# Mutating a nanobody against a glycosyltransferase-like domain

The target is the glycosyltransferase subfamily 4-like N-terminal domain-containing protein from Alkalilimnicola ehrlichii.

Target sequence: MSKRVLHLRGSSAFLGAEHVVLELARQSHRYGFEAVIGIPLESDQPEPELVRFAEQEDIRVQRLPCKGRFDAGLARRLQRCVRQNAIDLIHSHGYKEDFYALLARSGVPLVATNHLWKRSTWALRSYAKIDGYVLRHFDHTVAVSQPIYQEMLAAGIAPEKLSKIPNGIDPNRFEPARGNQTR

Starting nanobody, numbered sequentially along the chain: QVQLVESGGGSVQAGGSLRLSCAASGSTLSIKALGWFRQAPGKEREGVAALIVLIKSTYYADSVKGRFTVSLDNAKNTVYLQMNSLKPEDTALYYCAASSNFFVLPLDPGSYAYWGQGTQVTVSA

Predicted complex (target, then binder):
């Protein structure tokens, strides 16, 4: 039986991180996973284009209602989503998503990809510091570039739980199913 | 750096059982997957069984499903392959392998960077 991964990403835009999430979902079967995309949705937001693209490719989407900037109920809905969909792994893609994944205490392993810690405002710098602490509790983390990798090391994330994967996607994704990389 | 040492190989008659062991040492916290591979003379190395550590999932080649079981003892950093109902076709040099890569194709030898020396399994008719 294939294991199920929940890719958690809330966004109103379709940019670099959303492309990564969609591509990870497309490639999941190669790695023995079935992908589900979890989308926190605020009531005053249009559905992100990620939903449309995912559903056009028959990738399962789980909409997770979220009431405002902070909603403790989102953690409960996430926990329910994990149970009802038999999710084996949560892979979060954003500081808000990282926080809710940890808060949900779902009982499954937690993985995060850090696409960028924005630091242009005081609030964003604060969110980045908090996320550095949150990610220390994750089972594994992914940096999409060398600068992000160094920031995550500096934040105290253990090297054995941190991978640098450029653009967040396996570099072998364009090759046949049999990889040719050996050490 | 990860070092792998296999043991438990030997000769057995068809229908018999063997248990292979692979002790891992070194940077074992970095291991994301552990696998068993085999290579018969004149054939390519093929995946037999694998375990993905994070999600504790197991994978088997169709030719061994129901006969072989892979398991991990975290306290001893040792992965096992229990081989039951052995057939002459199972005769091969068996390797333990480990991957520190986040992305692993469980039964693909190209996904694994660390290899043991191999242990011979011979099954006579």
């Amino acid at each position: 039986m294939s294991k199920r991964v929940l890719h958690l990403r809330g966004s109103s835009a379709f940019l670099g991180a959303e492309h990564v999430v969609l591509e990870l979902a497309r490639q999941s079967h190669r790695y023995g996973f079935e992908a589900v995309i979890g989308i926190p949705l605020e009531s005053d937001q249009p559905e992100p284009e990620l939903v449309r693209f995912a559903e056009q490719e028959d990738i399962r989407v789980q909409r997770l209602p979220c009431k405002g900037r902070f909603d403790a109920g989102l953690a409960r809905r996430l926990q329910r989503c994990v149970r009802q969909n038999a999710i084996d792994l949560i892979h979060s893609h954003g500081y808000k998503e990282d926080f809710y994944a940890l808060l949900a205490r779902s009982g499954v392993p937690l993985v995060a990809t850090n696409h960028l810690w924005k630091r242009s405002t005081w609030a964003l710098r604060s969110y980045a510091k908090i996320d550095g602490y949150v990610l220390r509790h994750f089972d594994h983390t992914v940096a999409v570039s060398q600068p992000i990798y160094q920031e995550m090391l500096a934040a105290g994330i253990a090297p054995e739980k941190l991978s640098k994967i450029p653009n967040g996607i396996d570099p072998n994704r364009f090759e046949p199913a049999r990889g040719n990389q050996t050490r | 750096q990860v070092q792998l040492v296999e043991s438990g190989g030997g000769s057995v008659q068809a229908g018999g059982s063997l248990r292979l062991s692979c002790a891992a040492s070194g940077s074992t916290l970095s291991i994301k997957a552990l696998g068993w591979f085999r290579q018969a003379p004149g054939k390519e190395r093929e995946g037999v069984a694998a375990l993905i550590v994070l999600i504790k999932s197991t994978y088997y080649a169709d030719s061994v499903k129901g006969r072989f079981t892979v398991s991990l003892d975290n306290a001893k950093n040792t992965v096992y392959l229990q081989m039951n109902s052995l057939k002459p076709e199972d005769t091969a040099l068996y390797y333990c392998a480990a991957s520190s890569n986040f992305f692993v194709l469980p039964l693909d030898p190209g996904s694994y960077a660390y290899w043991g020396q191999g242990t011979q399994v011979t099954v006579s008719a």

The structures and binding effects described here, however plausible, are computed and have not been measured.

## Step 1: F102L

The binder's F102, in CDR3, lies against target V111, H140, V142 and I165. Our calculations indicate that F102L is roughly neutral toward complex formation, so the starting design stays. Leucine keeps only H140, which suggests that a smaller hydrophobic side chain can suffice here.

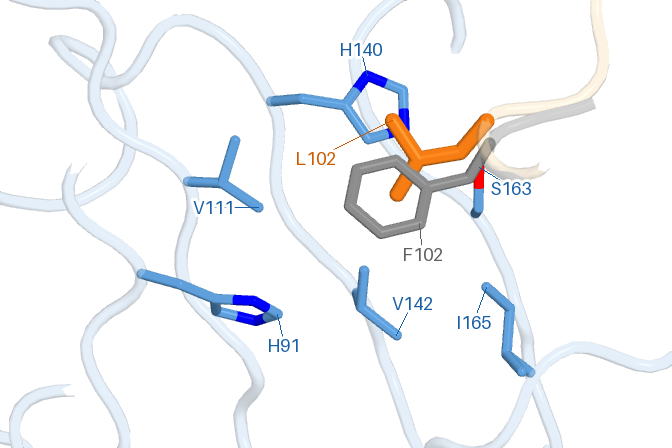
F102L beside target V111, H140, V142 and I165, with the old side chain gray, the new one orange and target residues blue. Here and below, any dashes link polar atoms that lie close in one sampled model; the discussion ignores those that don't recur across predictions.

## Step 2: L54T, Y59R and F103Y

In CDR2, L54 rests on target P109 and D139, while Y59 grazes target K3, Y31 and G32. In CDR3, F103 meets target L24, Y31, I165, I169 and D170. Introducing these mutations lowers predicted affinity, and they are dropped. No reliable pose emerges. Added polarity at hydrophobic contacts may be responsible, but the effects cannot be separated.

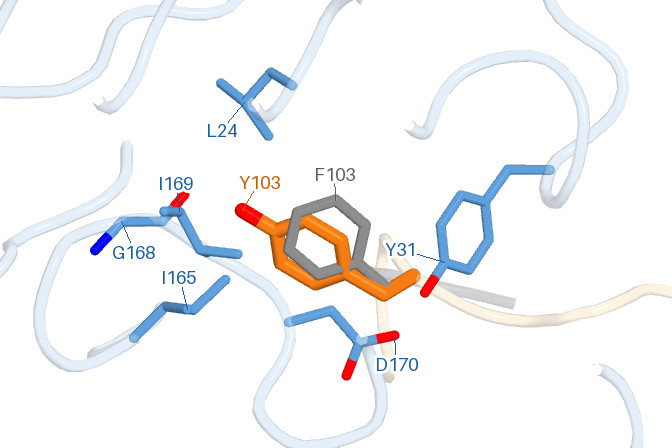
F103Y laid onto the earlier pose, near target L24, Y31, I165 and I169.

## Step 3: D108N

The binder's D108, in CDR3, has no lasting contact with the target. The modelled interface after D108N is plausibly more stable, making this the best design so far. Asparagine settles against target A177, perhaps because a neutral amide is cheaper to shield from water than a carboxylate.

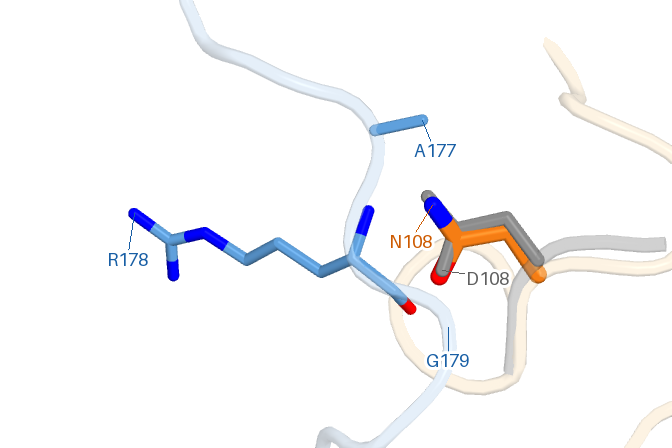
D108N beside target A177, R178 and G179.

## Step 4: P109N

Next comes P109N, replacing a CDR3 proline that leans on target G179. It makes little difference to predicted binding and is not kept. Asparagine only brushes target R178 and G179, so the proline's packing seems dispensable.

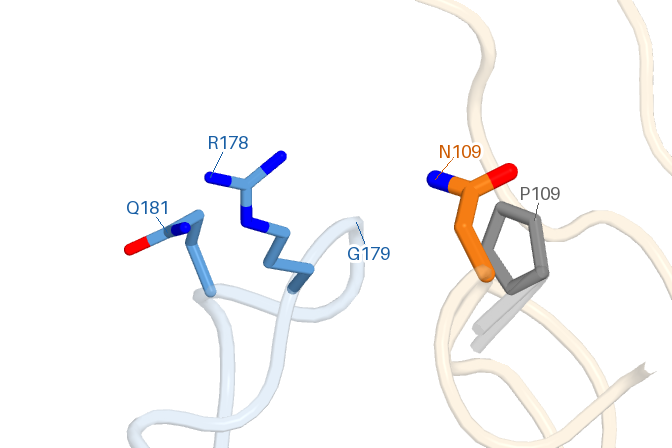
P109N near target R178, G179 and Q181.

## Step 5: L29H

The binder's L29, in CDR1, sits against target E160. Given L29H, the model expects diminished binding, so leucine stays. Histidine still meets E160, but the pose shifts; the contacts alone do not explain the loss.

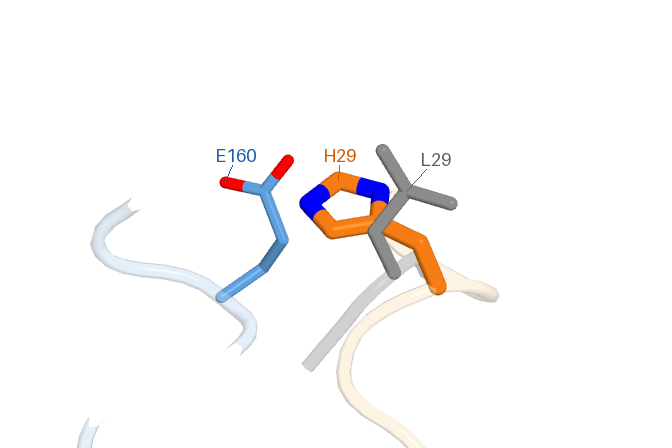
L29H beside target E160.

## Step 6: Y59P and Y112K

The binder's Y59 skims target K3 and Y31, and Y112, in CDR3, has no steady partner. This variant's predicted binding is far weaker than that of the best design so far, and it is discarded. The model cannot place it with confidence. Since little direct contact is at stake, proline or lysine may be disturbing the nanobody's own structure.

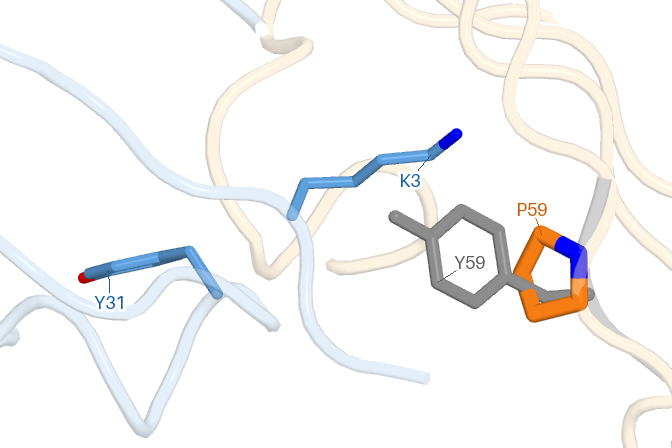
Y59P laid onto the earlier pose, near target K3 and Y31.

## Step 7: L54I and F102L

The binder's L54 contacts target P109 and D139, and F102 covers target V111, H140, V142 and I165. Our calculations indicate that this pair disfavors complex formation, so neither is kept. I54 retains only D139, and L102 only H140. F102L was tolerated in the starting design, which points to isoleucine's different branching or to the combined loss of packing.

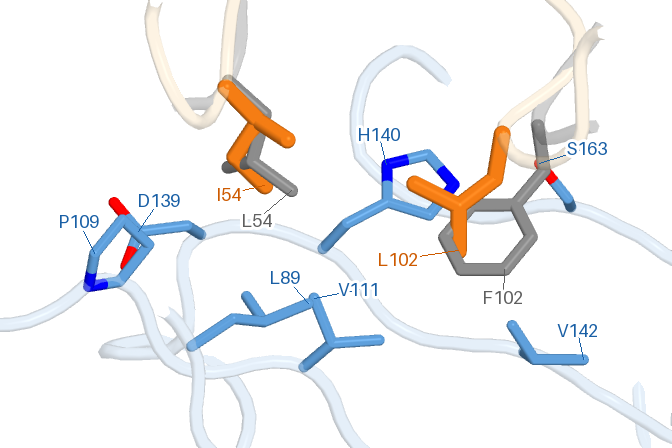
L54I and F102L near target P109, V111, D139 and H140.

## Step 8: S30T and F102D

The binder's S30, in CDR1, makes no persistent contact, while F102 occupies the patch around target V111 and V142. Introducing S30T and F102D sharply decreases predicted affinity, and both are dropped. The pose becomes uncertain. A charge on this largely hydrophobic patch is the likelier cause, though S30T is not tested alone.

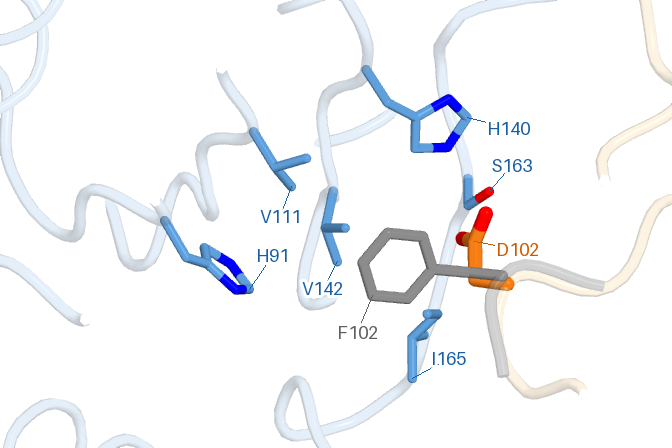
F102D laid onto the earlier pose, near target V111, H140, V142 and I165.

## Step 9: Y59L, S100Q and V104N

The binder's Y59 lightly touches target K3 and Y31. In CDR3, S100 has no regular partner and V104 grazes target Y31. With these mutations the computed interface is plausibly more stable, and all three enter the best design so far.

L59 packs against target G32, while Q100 and N104 only brush target S163 and Y31, respectively. The pose shifts, letting binder S57 hydrogen-bond to the target's G32 backbone. F102 trades target V142 and I165 for L89, and F103 trades target Y31 for F33. This reseating may explain the gain, which cannot be credited to any one mutation.

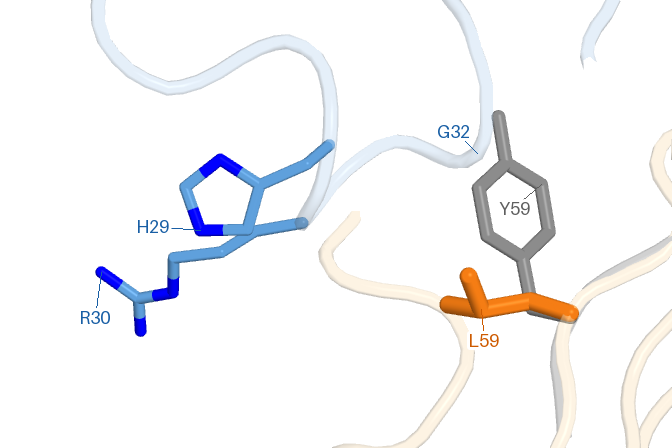
Y59L near target H29, R30 and G32, with the old binder laid onto the new pose.

## Step 10: I55M and L105H

Consider I55M and L105H: in CDR2, I55 presses on target K3 and L89, and in CDR3, L105 lies along target R30 and Y31. The pair badly hurts predicted binding and is set aside. No dependable pose results. Flexible methionine or polar histidine may fit these surfaces less snugly than the branched aliphatic residues.

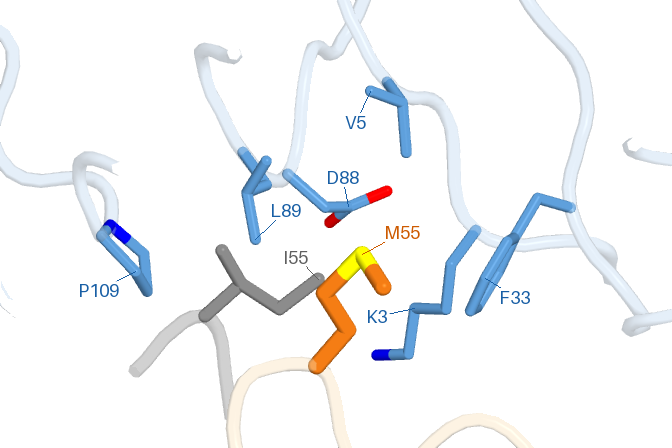
I55M near target K3, F33, D88 and L89.

## Step 11: L54R, L59F and N101G

The binder's L54 now meets target L89, P109 and D139, and L59 meets target G32. In CDR3, N101 skims target S163 and K164. Given these mutations, the model expects greatly diminished binding, and none is retained. The binder's placement is unresolved. Charge at 54, bulk at 59 or a looser CDR3 could each contribute.

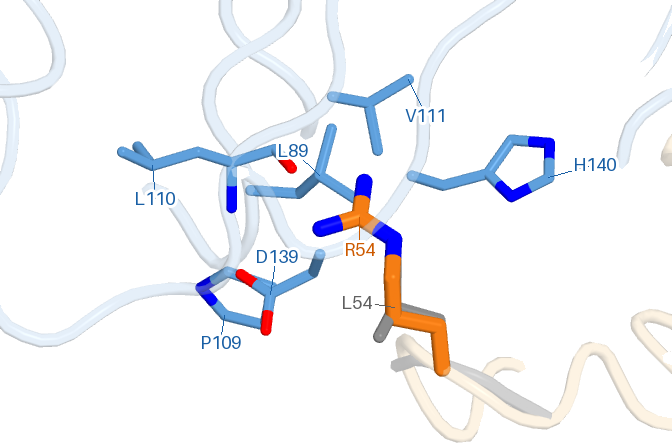
L54R laid onto the earlier pose, near target L89, P109 and D139.

## Step 12: I52N, S57Y and L59Q

In CDR2, I52 brushes target Y31 and G32, S57 rests on target K3 and hydrogen-bonds to the G32 backbone, and L59 also contacts G32. This variant's computed binding is far weaker than that of the best design so far, which stays. There is no trustworthy pose. Tyrosine may not fit where serine approaches the backbone, and the two amides reduce hydrophobicity nearby.

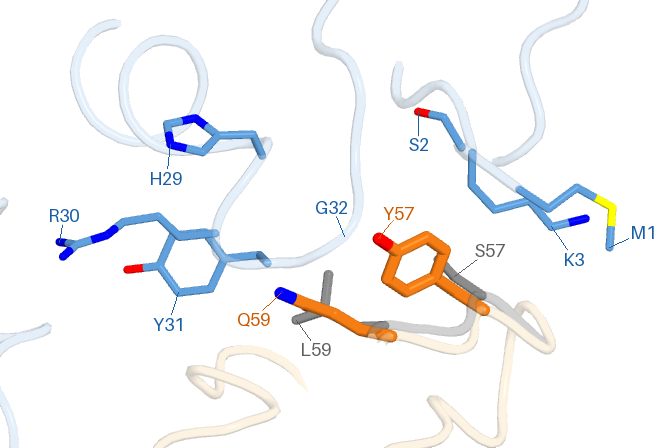
S57Y and L59Q near target K3, R30, Y31 and G32.

## Step 13: P106E

The binder's P106, in CDR3, sits against target Y31. Our calculations indicate that P106E strongly disfavors complex formation, so it is dropped. Glutamate scarcely reaches Y31 and the pose shifts, costing F102, F103 and L105 their respective contacts with target L89, F33 and R30. A carboxylate is probably a poor substitute for nonpolar packing against this ring.

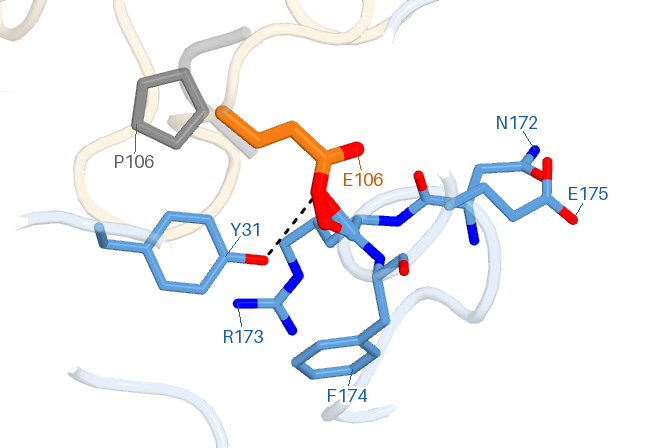
P106E near target Y31 and N172 through E175, with the old binder laid onto the new pose.

## Step 14: L54Q, L59I and F102A

The binder's L54 contacts target L89, P109 and D139, L59 contacts target G32, and F102 covers target L89, V111 and H140. Introducing these mutations greatly reduces predicted affinity, and all are discarded. The model finds no convincing pose. Lost hydrophobic surface at 54 and 102 is a reasonable explanation, although L59I may contribute.

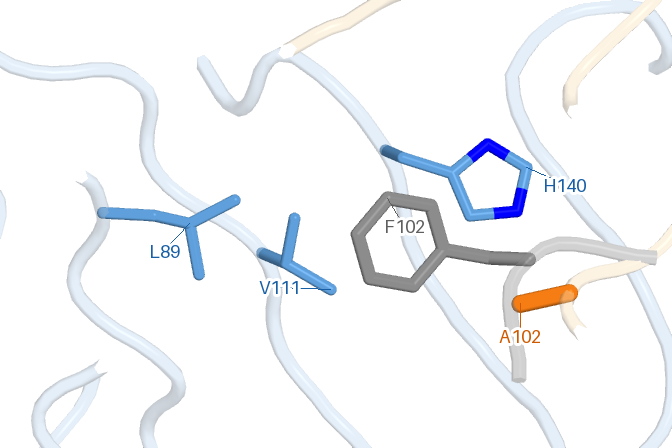
F102A laid onto the earlier pose, near target L89, V111 and H140.

## Step 15: K32R and P106L

The binder's K32, in CDR1, leans on target H140 and hydrogen-bonds to the target's E160 backbone, while P106 rests on target Y31. After K32R and P106L the modelled interface is plausibly much more stable, and both are kept.

R32 preserves lysine's contacts and adds hydrogen bonds to target H140 and the D139 backbone, as suits a guanidinium group with several donors. L106 packs on target Y31 and G32 and forms a backbone-to-backbone hydrogen bond with target R30, probably through the amide NH that proline lacks. Glutamate also has that NH, so the nonpolar side chain likely matters too.

Elsewhere, binder S57 and T58 gain hydrogen bonds to the backbone of target K3 and M1, respectively, and L59 reaches target R30. How the gain divides between the two mutations is unknown.

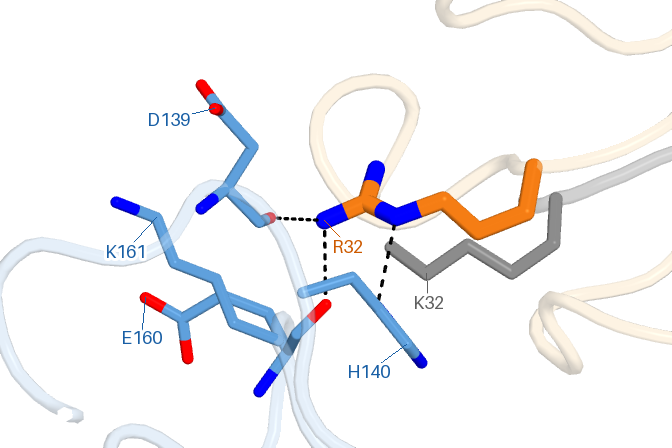
K32R beside target D139, H140, E160 and K161.

## The resulting design

The best design overall carries K32R, Y59L, S100Q, V104N, P106L and D108N. Its predicted binding is far better than the starting design's, and its interface is modelled with confidence.

Final sequence: QVQLVESGGGSVQAGGSLRLSCAASGSTLSIRALGWFRQAPGKEREGVAALIVLIKSTLYADSVKGRFTVSLDNAKNTVYLQMNSLKPEDTALYYCAASQNFFNLLLNPGSYAYWGQGTQVTVSA

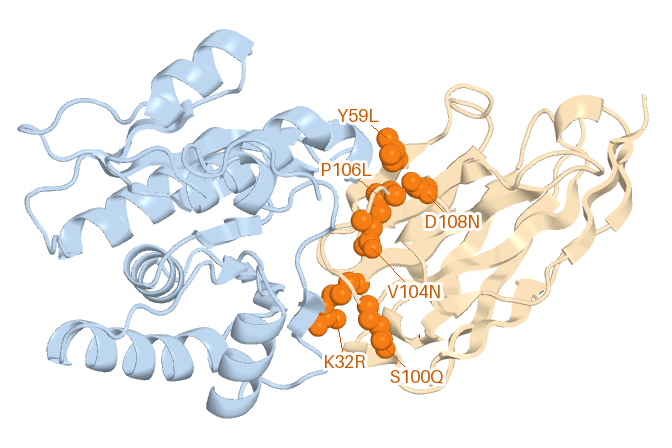
The final complex, with the target pale blue, the binder pale orange and the mutated side chains as orange spheres.

## What this target wants from a binder

The predictions favor a hydrophobic CDR3. F102 covers target L89, V111 and H140, while F103 sits among target L24, Y31, F33, H91, V142 and P166. Leucines at 105 and 106 lie along the target's R30 to G32 stretch. In CDR2, they favor aliphatic side chains: L54 by target D139, I55 on target K3, D88, L89 and P109, and L59 on target R30.

Around this packing, the favored design hydrogen-bonds mostly to the target's backbone, using arginine at 32, small serine at 57, threonine at 58 and the main chain at 106. Neutral asparagine is preferred to aspartate at 108.

The predictions argue against glutamate at binder position 106 and histidine at 29. They also discourage aspartate or alanine at 102, polar residues at 54 and bulk at 57, though that evidence comes only from combined mutations.